Researcher: The target is the tail terminator from Butyricicoccus, possibly just one domain of it: MTTQKDIMDALNDLTAQCFPGRTTYRDAWPEQFTRPSLFLVAEPREEIGGNRYTVELKQVFGVQINDAVDDHYEADTDRLSEETDRLMEELSLGVLPVGDRALHIDKLASERVEAASVIKVTLHWFDDRPQRKTEQPPAAKGLDIVTQVRNNGGGTA

The starting design is a 92-residue minibinder: MTRLQKLIAKAKAAFREILANGVKNPRMRALIESFLETPVEELAERIRRDPDSIARWLLQYLGFIVRVDPDDPDDVQEDFDEEAFQRALRRR

Backbone model:
Amino acid sequence: MTTQKDIMDALNDLTAQCFPGRTTYRDAWPEQFTRPSLFLVAEPREEIGGNRYTVELKQVFGVQINDAVDDHYEADTDRLSEETDRLMEELSLGVLPVGDRALHIDKLASERVEAASVIKVTLHWFDDRPQRKTEQPPAAKGLDIVTQVRNNGGGTA
Amino acid sequence: MTRLQKLIAKAKAAFREILANGVKNPRMRALIESFLETPVEELAERIRRDPDSIARWLLQYLGFIVRVDPDDPDDVQEDFDEEAFQRALRRR
């Protein structure tokens, strides 16, 4: 089971590599936050499919890149663009590694807002439903979403 | 050695070449290094058990498209995307 905390920790590790030493706020931040900084947020997790033993999950995560501002509270446009591209390039692998798993990135989008840039990452993966200890799932994988070409074993786990 | 294990060995050889030519992205380099350090038997088990495993994703990155019966480790169907493979060798 990959938790929201596991994903947020992986995102935090990624952003710490892209922006060494940058103050990072997760899920909550003060009204007067430090700049430069990062906001990491999780949108509600969605269950988009599955069976009795396996669930197909989707969840959007946001990374807001808050840059330093000048006396008019404006960020350097070129610097903010470069910072955005830096993180987008890391995410362009098409997956987010979380532990020994690679969670698929279904959508990666960025948007410029006031003196900041927001990158939204739509993640898609499978997990096992909580089960009674004596019950065995019919297969280790429950669904046929692994690739559009072929799945493991030709079916769902 | 099972068919999946043979495929993993081919993938390791390709990733050794990719590392030797240089990998710019440090996160990608780390994933490849971990793959190379992990025993073939363990990688095969991860691929069979988890459709979201990093090991499976790395095979797909090289263009190795596999279907594995979770109940029979020798029943492997594979396809190969030559264009993806050549792209992987050229990228760093």
């Amino acid at each position: 089971m990959t938790t929201q905390k596991d994903i947020m920790d992986a995102l935090n590790d990624l952003t710490a590599q892209c922006f060494p030493g940058r103050t990072t706020y997760r899920d909550a931040w003060p009204e007067q936050f430090t700049r430069p900084s990062l906001f990491l947020v999780a949108e509600p997790r969605e269950e988009i499919g599955g069976n009795r033993y396996t669930v197909e999950l989707k969840q959007v995560f946001g990374v807001q890149i808050n840059d330093a501002v000048d006396d008019h509270y404006e960020a350097d446009t070129d610097r903010l663009s470069e910072e955005t591209d830096r993180l987008m390039e890391e995410l362009s692998l098409g997956v987010l590694p979380v532990g020994d798993r690679a969670l698929h990135i279904d959508k990666l989008a960025s948007e410029r807002v006031e003196a900041a840039s927001v990158i939204k990452v739509t993640l898609h993966w499978f997990d096992d439903r909580p089960q009674r200890k004596t019950e065995q799932p019919p297969a280790a994988k429950g669904l046929d979403i692994v690739t559009q070409v072929r799945n493991n074993g030709g079916g769902t786990a | 050695m099972t068919r999946l294990q043979k495929l993993i060995a081919k993938a390791k050889a390709a990733f050794r070449e990719i590392l030797a030519n240089g990998v710019k992205n440090p996160r990608m380099r780390a994933l490849i290094e971990s793959f190379l350090e992990t025993p073939v038997e363990e990688l095969a088990e991860r691929i069979r058990r988890d459709p979201d495993s990093i090991a499976r994703w790395l095979l797909q990155y090289l263009g190795f498209i596999v279907r594995v019966d979770p109940d029979d480790p020798d029943d492997v169907q594979e396809d190969f995307d030559e264009e993806a493979f050549q792209r992987a060798l050229r990228r760093r």

How does it sit?

Modeller: Every structure and outcome here is computed, not measured. The binder lies against target strands and the loop between Gly99 and Asp100. Binder Asp50 and Asp52 form salt bridges with target Arg101. Asp52 also touches target Trp125 and hydrogen bonds to the backbone of Ala102 and Phe126. In the binder's fourth helix, Ile54 rests on target Asp100, Arg101 and Ala102, while Trp57 covers Leu93, Val95 and Ala102. From its second helix, Arg27 reaches target Leu14 and Gln17, and Leu31 meets Pro97.

Researcher: Take proline in place of binder Gln60, a fourth-helix residue that grazes target Thr147. Is that a predicted gain or loss for binding?

Modeller: Seemingly neither, so the start remains the running best. The pose shifts and the proline touches target Val149. Proline usually strains a helix, but any cost here is not apparent.

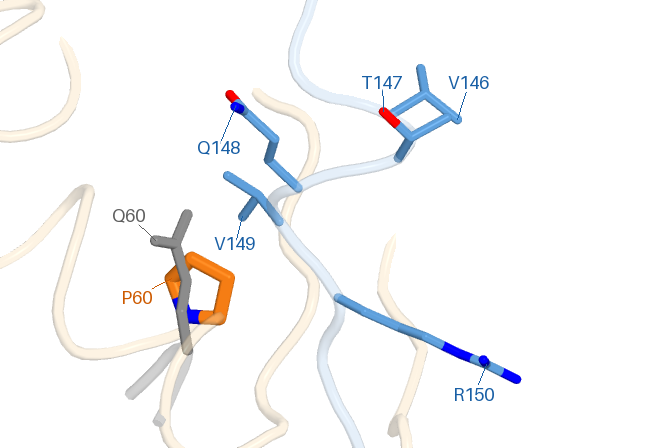
Proline in place of binder Gln60 near target Thr147 and Val149, with the old side chain gray, the new one orange and target residues blue. Each close-up shows one of several predicted models, with close polar atoms joined by dashes; the description keeps to bonds found in a majority of the models.

Researcher: Does tryptophan in place of Asp52, the binder loop residue bridging to target Arg101, leave binding intact?

Modeller: No, it is predicted to impair binding, and the mutant has no reliable placement. A bulky ring probably fits poorly where a short polar group bonds to the target's backbone.

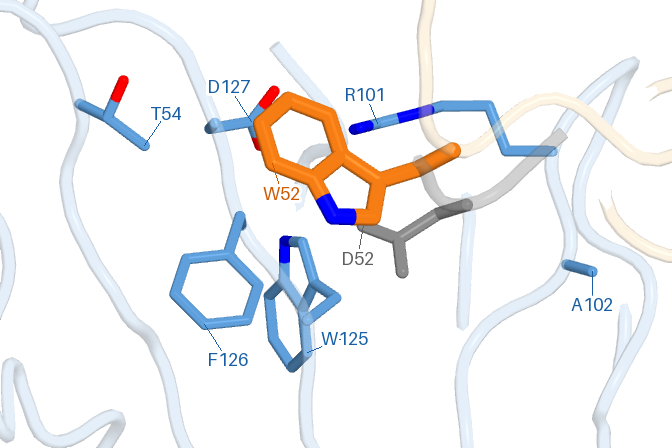
Tryptophan in place of binder Asp52, with target Arg101, Ala102, Trp125 and Phe126.

Researcher: Consider tryptophan in place of binder Asp50, also paired with target Arg101, plus valine in place of Ile65, a strand residue without lasting contact. Help or hurt?

Modeller: It hurts in the prediction, and the docking becomes uncertain. Losing the salt bridge is the likelier cause, though the mutations are not separated.

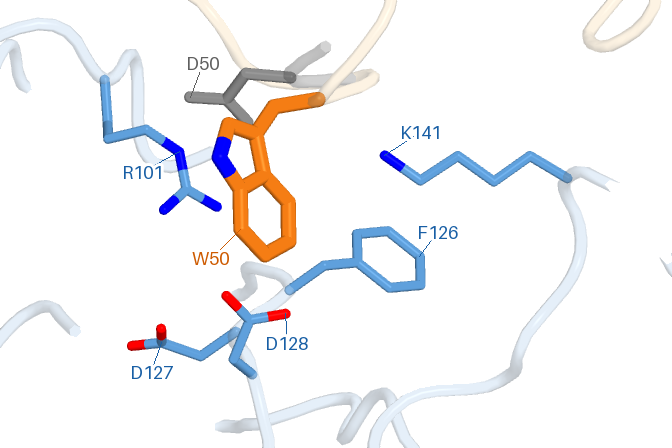
Tryptophan in place of binder Asp50, with target Arg101, Phe126 and Asp127.

Researcher: What about arginine in place of binder Asp52 and glutamate in place of Ile54, which both contact target Arg101 and Ala102? Is this a weaker binder?

Modeller: Yes, predicted to be far weaker, with no dependable pose. Like charges may be responsible: the arginine would approach target Arg101, and the glutamate target Asp100.

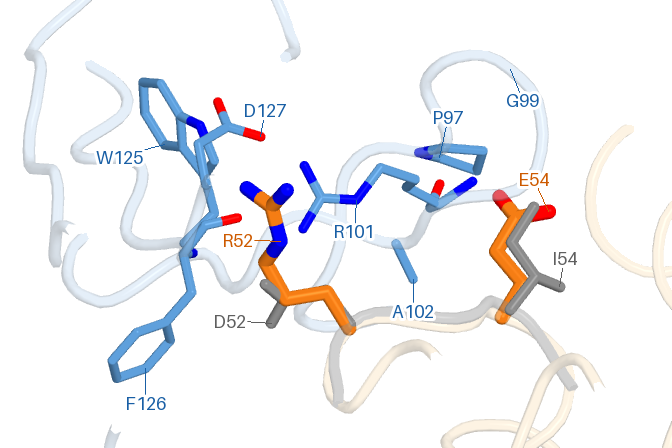
Arginine in place of binder Asp52 and glutamate in place of Ile54, laid onto the earlier pose, with target Gly99, Arg101 and Ala102.

Researcher: Is threonine in place of both Arg56, in the binder's fourth helix, and Ile65 a gain or a loss? Neither holds a contact with the target.

Modeller: A wash, as modelled. The pose moves, but neither threonine engages the target, which probably explains the indifference.

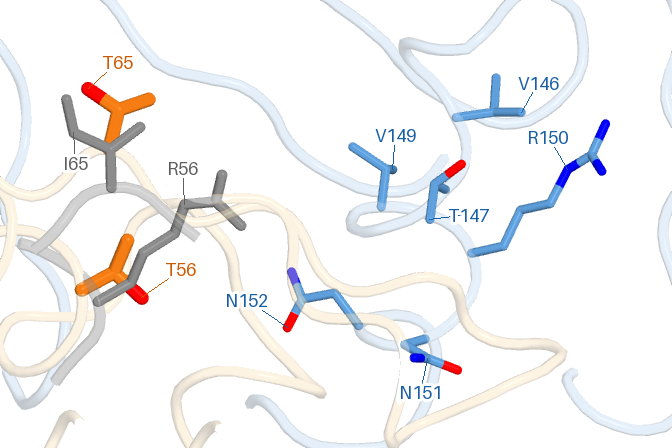
Threonine in place of binder Arg56 and Ile65, with target Thr147, Val149 and Arg150.

Researcher: Does glutamate in place of binder Asp52, the partner of target Arg101 and Trp125, leave binding intact?

Modeller: Yes, predicted binding is essentially untouched, and the start is still the running best. Glutamate keeps the bonds to the backbone of target Ala102 and Phe126, but loses Trp125 and merely leans on Arg101. As the pose shifts, binder Met28 takes over from Trp57 at target Leu93, and binder Arg27 no longer lies against Gln17. The salt bridge from position 52 seems dispensable.

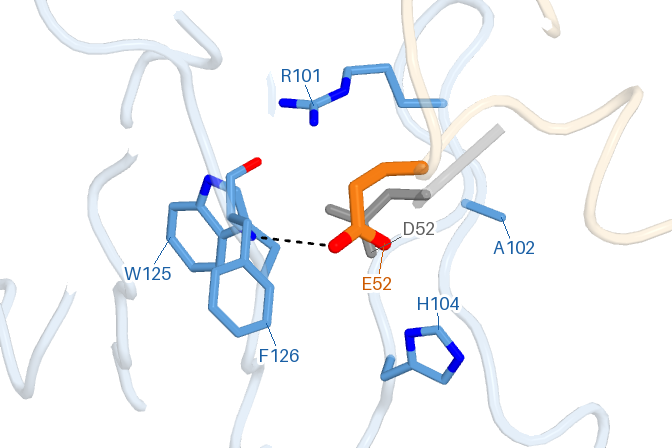
Glutamate in place of binder Asp52, with target Arg101, Ala102 and Phe126.

Researcher: Take glutamine in place of binder Ile54, which rests on target Asp100 through Ala102, and tyrosine in place of Trp57, over Leu93, Val95 and Ala102. Do they help or hurt?

Modeller: They are predicted to help, and this mutant becomes the running best. Gln54 keeps the old contacts and adds hydrogen bonds to the backbone of target Gly99 and Arg101. Tyr57 still covers Val95 and Ala102 and bonds to the backbone of Leu93. The pose shifts, bringing binder Met28 onto Leu93 and easing Arg27 off Gln17. Satisfying exposed backbone groups plausibly helps, but neither mutation can be credited alone.

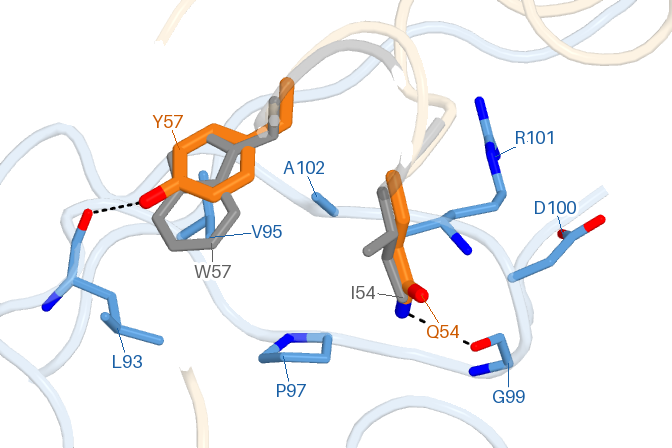
Glutamine in place of binder Ile54 and tyrosine in place of Trp57, with target Leu93, Val95, Gly99 and Arg101.

Researcher: Now the binder gets serine in place of Met28, glutamate in place of Arg48, and asparagine in place of both Tyr57 and Gln60. Met28 and Tyr57 meet target Leu93, Gln60 touches Gln148, and third-helix Arg48 has no steady partner. Is it weaker?

Modeller: Yes, much weaker by prediction, and it cannot be placed with confidence. Small polar groups at 28 and 57 would probably uncover the hydrophobic patch at target Leu93 and Val95, although the other mutations may contribute.

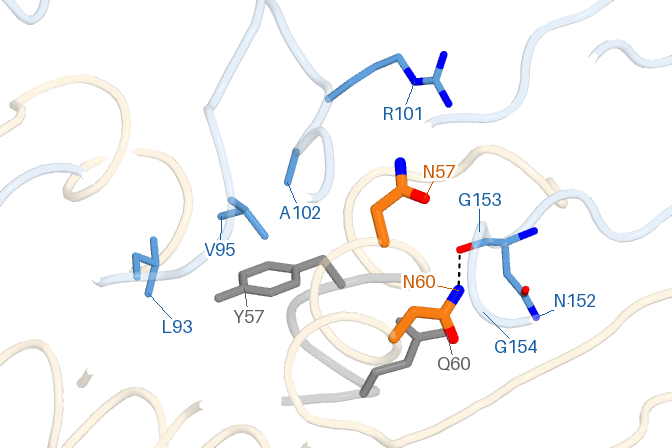
Asparagine in place of binder Tyr57 and Gln60, with target Leu93, Val95 and Ala102.

Researcher: Binder Arg49, in the third helix, makes a backbone hydrogen bond with target Lys141, and Gln77, on a strand, has no regular contact. Is lysine in place of Arg49 with serine in place of Gln77 a gain or a loss?

Modeller: Apparently neither in the model, so the running best stands. The pose adjusts and the Lys141 bond disappears, while binder Arg56 gains a salt bridge with target Asp144. These contacts may offset each other or simply matter little.

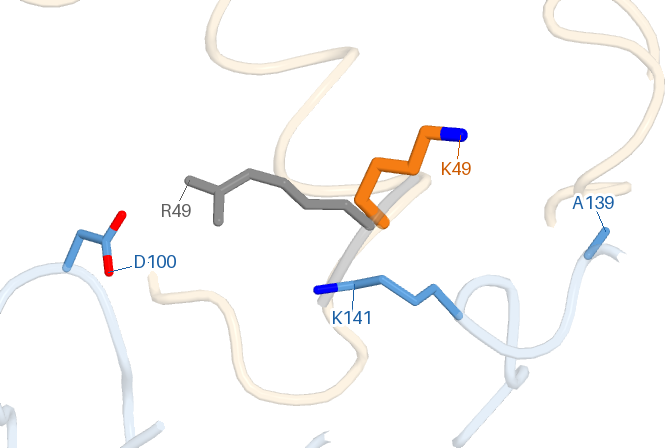
Lysine in place of binder Arg49, with target Asp100, Ala139 and Lys141.

Researcher: Does leucine in place of binder Gln54, with methionine in place of Gln60, leave binding intact? Those glutamines bond to the target backbone at Gly99 and Arg101 and touch Gln148, respectively.

Modeller: Yes, it is computed to be about the same, and the mutations are not kept. Leucine gives up the side-chain hydrogen bonds but keeps the backbone bond to target Asp100 and reaches Pro97. Met60 finds no partner. In the shifted pose, binder Arg27 regains target Gln17 and Pro51 loses Phe126. Hydrophobic contact can apparently substitute for polar bonds at 54.

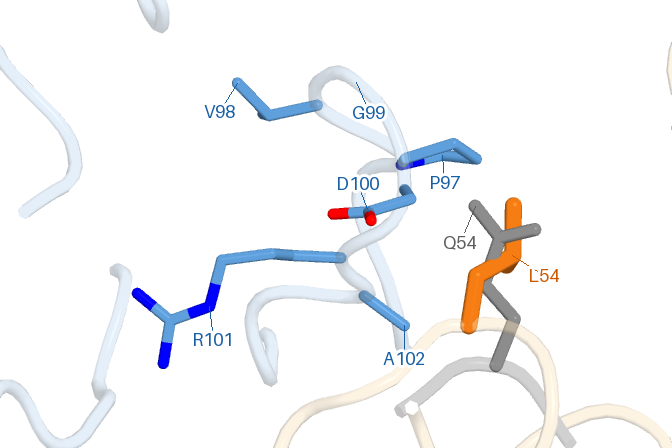
Leucine in place of binder Gln54, with target Pro97, Asp100, Arg101 and Ala102.

Researcher: Does tyrosine in place of Pro73, a binder loop residue with no stable target contact, help or hurt?

Modeller: Neither, the prediction says. The pose shifts, but the ring finds no lasting contact either, so it presumably has little to offer there.

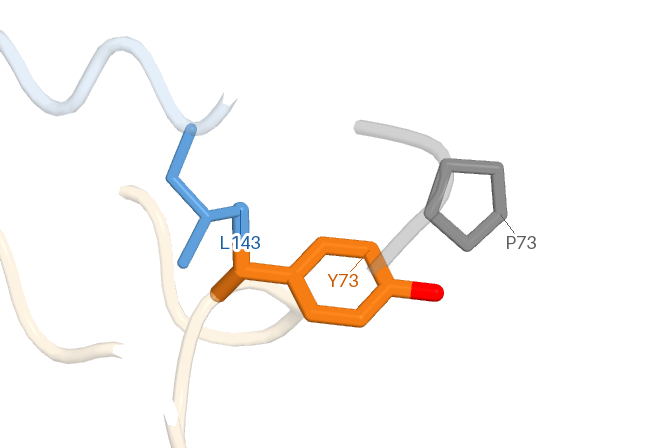
Tyrosine in place of binder Pro73, with the old binder laid onto the new pose and target Leu143 drawn.

Researcher: Consider methionine in place of binder Lys24, lysine in place of Arg27, phenylalanine in place of Tyr57 and asparagine in place of Asp79. Arg27 touches target Leu14, and Tyr57 contacts Leu93, Val95 and Ala102. Lys24, in a loop, and Asp79, on a strand, hold no contacts. Is this weaker?

Modeller: Yes, predicted binding falls steeply and no trustworthy pose emerges. Phenylalanine lacks the hydroxyl that can bond to target Leu93's backbone. However, the original tryptophan manages without that bond, so the other mutations may share the blame.

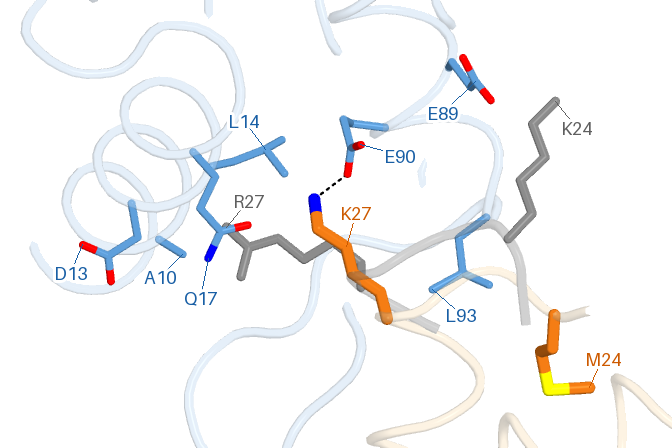
Lysine in place of binder Arg27 and methionine in place of Lys24, with target Leu14, Gln17, Glu90 and Leu93.

Researcher: Is lysine in place of binder Arg27, on target Leu14, a gain or a loss when paired with tyrosine in place of Pro51, a loop residue on target Phe126?

Modeller: A predicted loss. Lys27 hydrogen bonds to target Gln17 but leaves Leu14, while Tyr51 touches Phe126 and Gly142. The pose shifts and binder Arg46 loses its salt bridge to target Asp100. Both mutants carrying Lys27 fare worse, hinting that arginine suits the site, though neither isolates it.

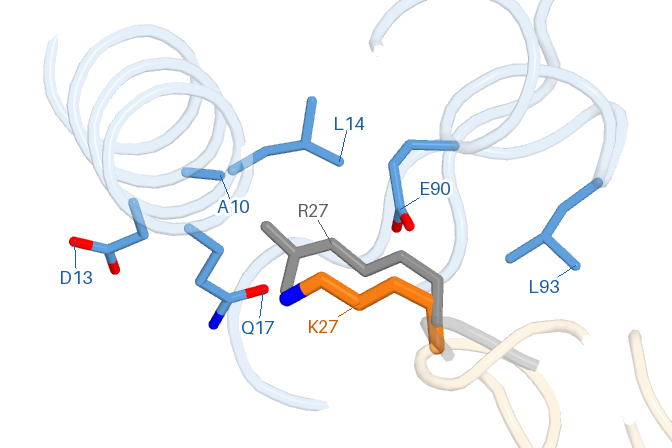
Lysine in place of binder Arg27, with target Leu14, Gln17 and Glu90.

Researcher: Take asparagine in place of binder Asp52, tyrosine in place of Ser53, leucine in place of Gln77 and arginine in place of Asp79. Asp52 bridges to target Arg101, its loop neighbour Ser53 brushes Asp100 through Ala102, and the strand pair have no steady partners. Is binding left intact?

Modeller: Yes, and it is predicted to improve, making this the running best. Asn52 trades the salt bridge for a hydrogen bond to target Arg101, keeps Trp125 and Phe126, and bonds further to Ala102's backbone. Tyr53 lies on target Asp100, while Leu77 and Arg79 remain unengaged. With the pose shifted, binder Arg27 forms a salt bridge with target Glu90, though Gln54 and Tyr57 slip off Ala102. An amide both donates and accepts hydrogen bonds, which may suit position 52, but the credit belongs to the set.

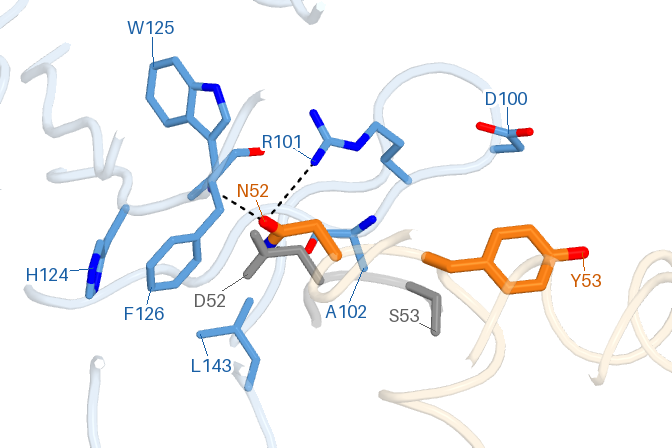
Asparagine in place of binder Asp52 and tyrosine in place of Ser53, with target Asp100, Arg101, Ala102 and Trp125.

Researcher: Does arginine in place of Pro70, a binder loop residue with no persistent contact, help or hurt?

Modeller: Neither, as computed, so it is not carried forward. The arginine only skims target Leu143, probably too lightly to matter. The pose shifts and binder Arg27 lies less closely against target Glu90.

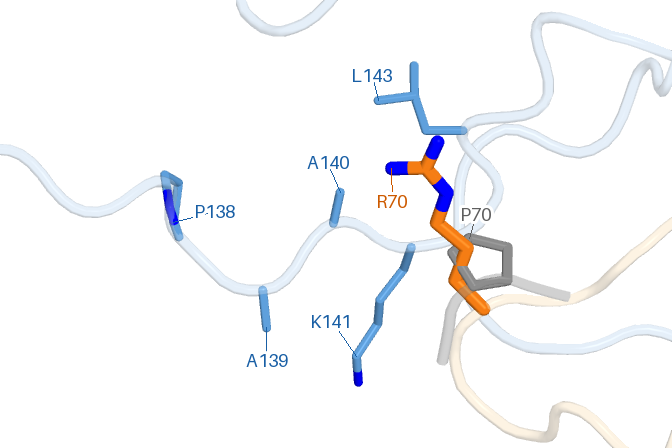
Arginine in place of binder Pro70, with target Lys141 and Leu143.

Researcher: Does methionine in place of Leu31, which meets target Pro97 from the binder's second helix, make a weaker binder?

Modeller: Not weaker; predicted to be stronger, in fact, and it becomes the running best. Met31 still touches Pro97. Binder Asn25 now meets target Leu93, Arg27 reaches Pro97, and Gln54 regains Ala102. The flexible, unbranched side chain may let its neighbours settle closer.

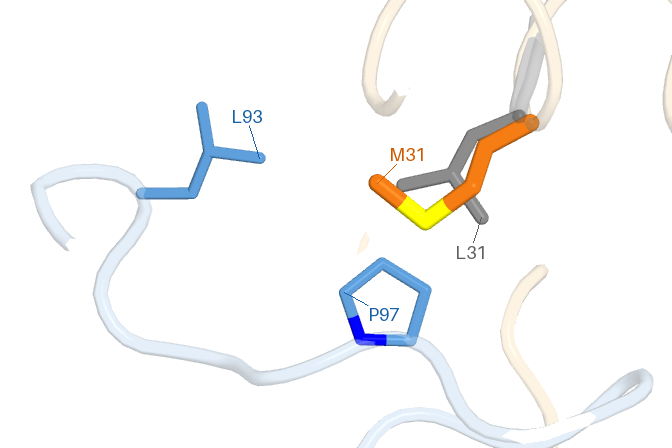
Methionine in place of binder Leu31, with target Leu93 and Pro97.

Researcher: Which design is best overall?

Modeller: That one, with a confidently modelled interface and far better predicted binding than the start. It carries the new Met31, Asn52, Tyr53, Gln54, Tyr57, Leu77 and Arg79: MTRLQKLIAKAKAAFREILANGVKNPRMRAMIESFLETPVEELAERIRRDPNYQARYLLQYLGFIVRVDPDDPDDVLERFDEEAFQRALRRR

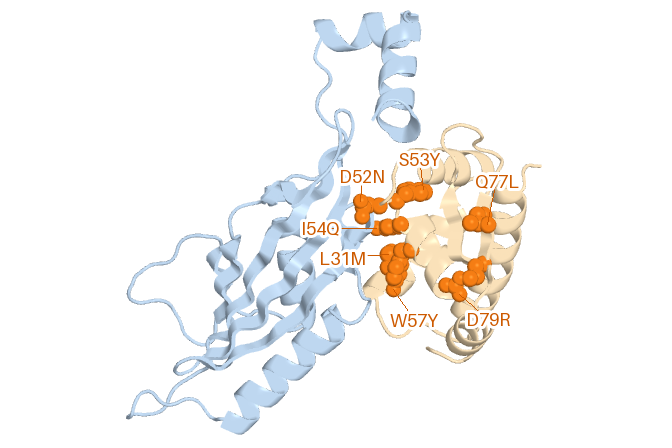
The whole final complex, with the target pale blue, the binder pale orange and side chains that differ from the start as orange spheres.

Researcher: What does this target want from a binder?

Modeller: The predictions favor a binder loop and helix that hydrogen bond to the target backbone from Gly99 to Ala102 and at Phe126. Binder position 52 suits asparagine, aspartate or glutamate, and 54 takes glutamine or leucine. Asp50 and Arg46 supply opposite charges for target Arg101 and Asp100, with Tyr53 also covering Asp100.

They also favor covering target Leu93, Val95 and Pro97, using tyrosine at binder position 57 and methionine at 28 and 31. Arg27 extends the interface to target Leu14, Gln17 and Glu90. Mutations at binder positions 56, 70 and 73 change little.

The clearest thing to avoid is tryptophan at 52. On evidence from combined mutations, the predictions also disfavor tryptophan at 50, arginine at 52 with glutamate at 54, small polar residues at 28 and 57, and lysine at 27.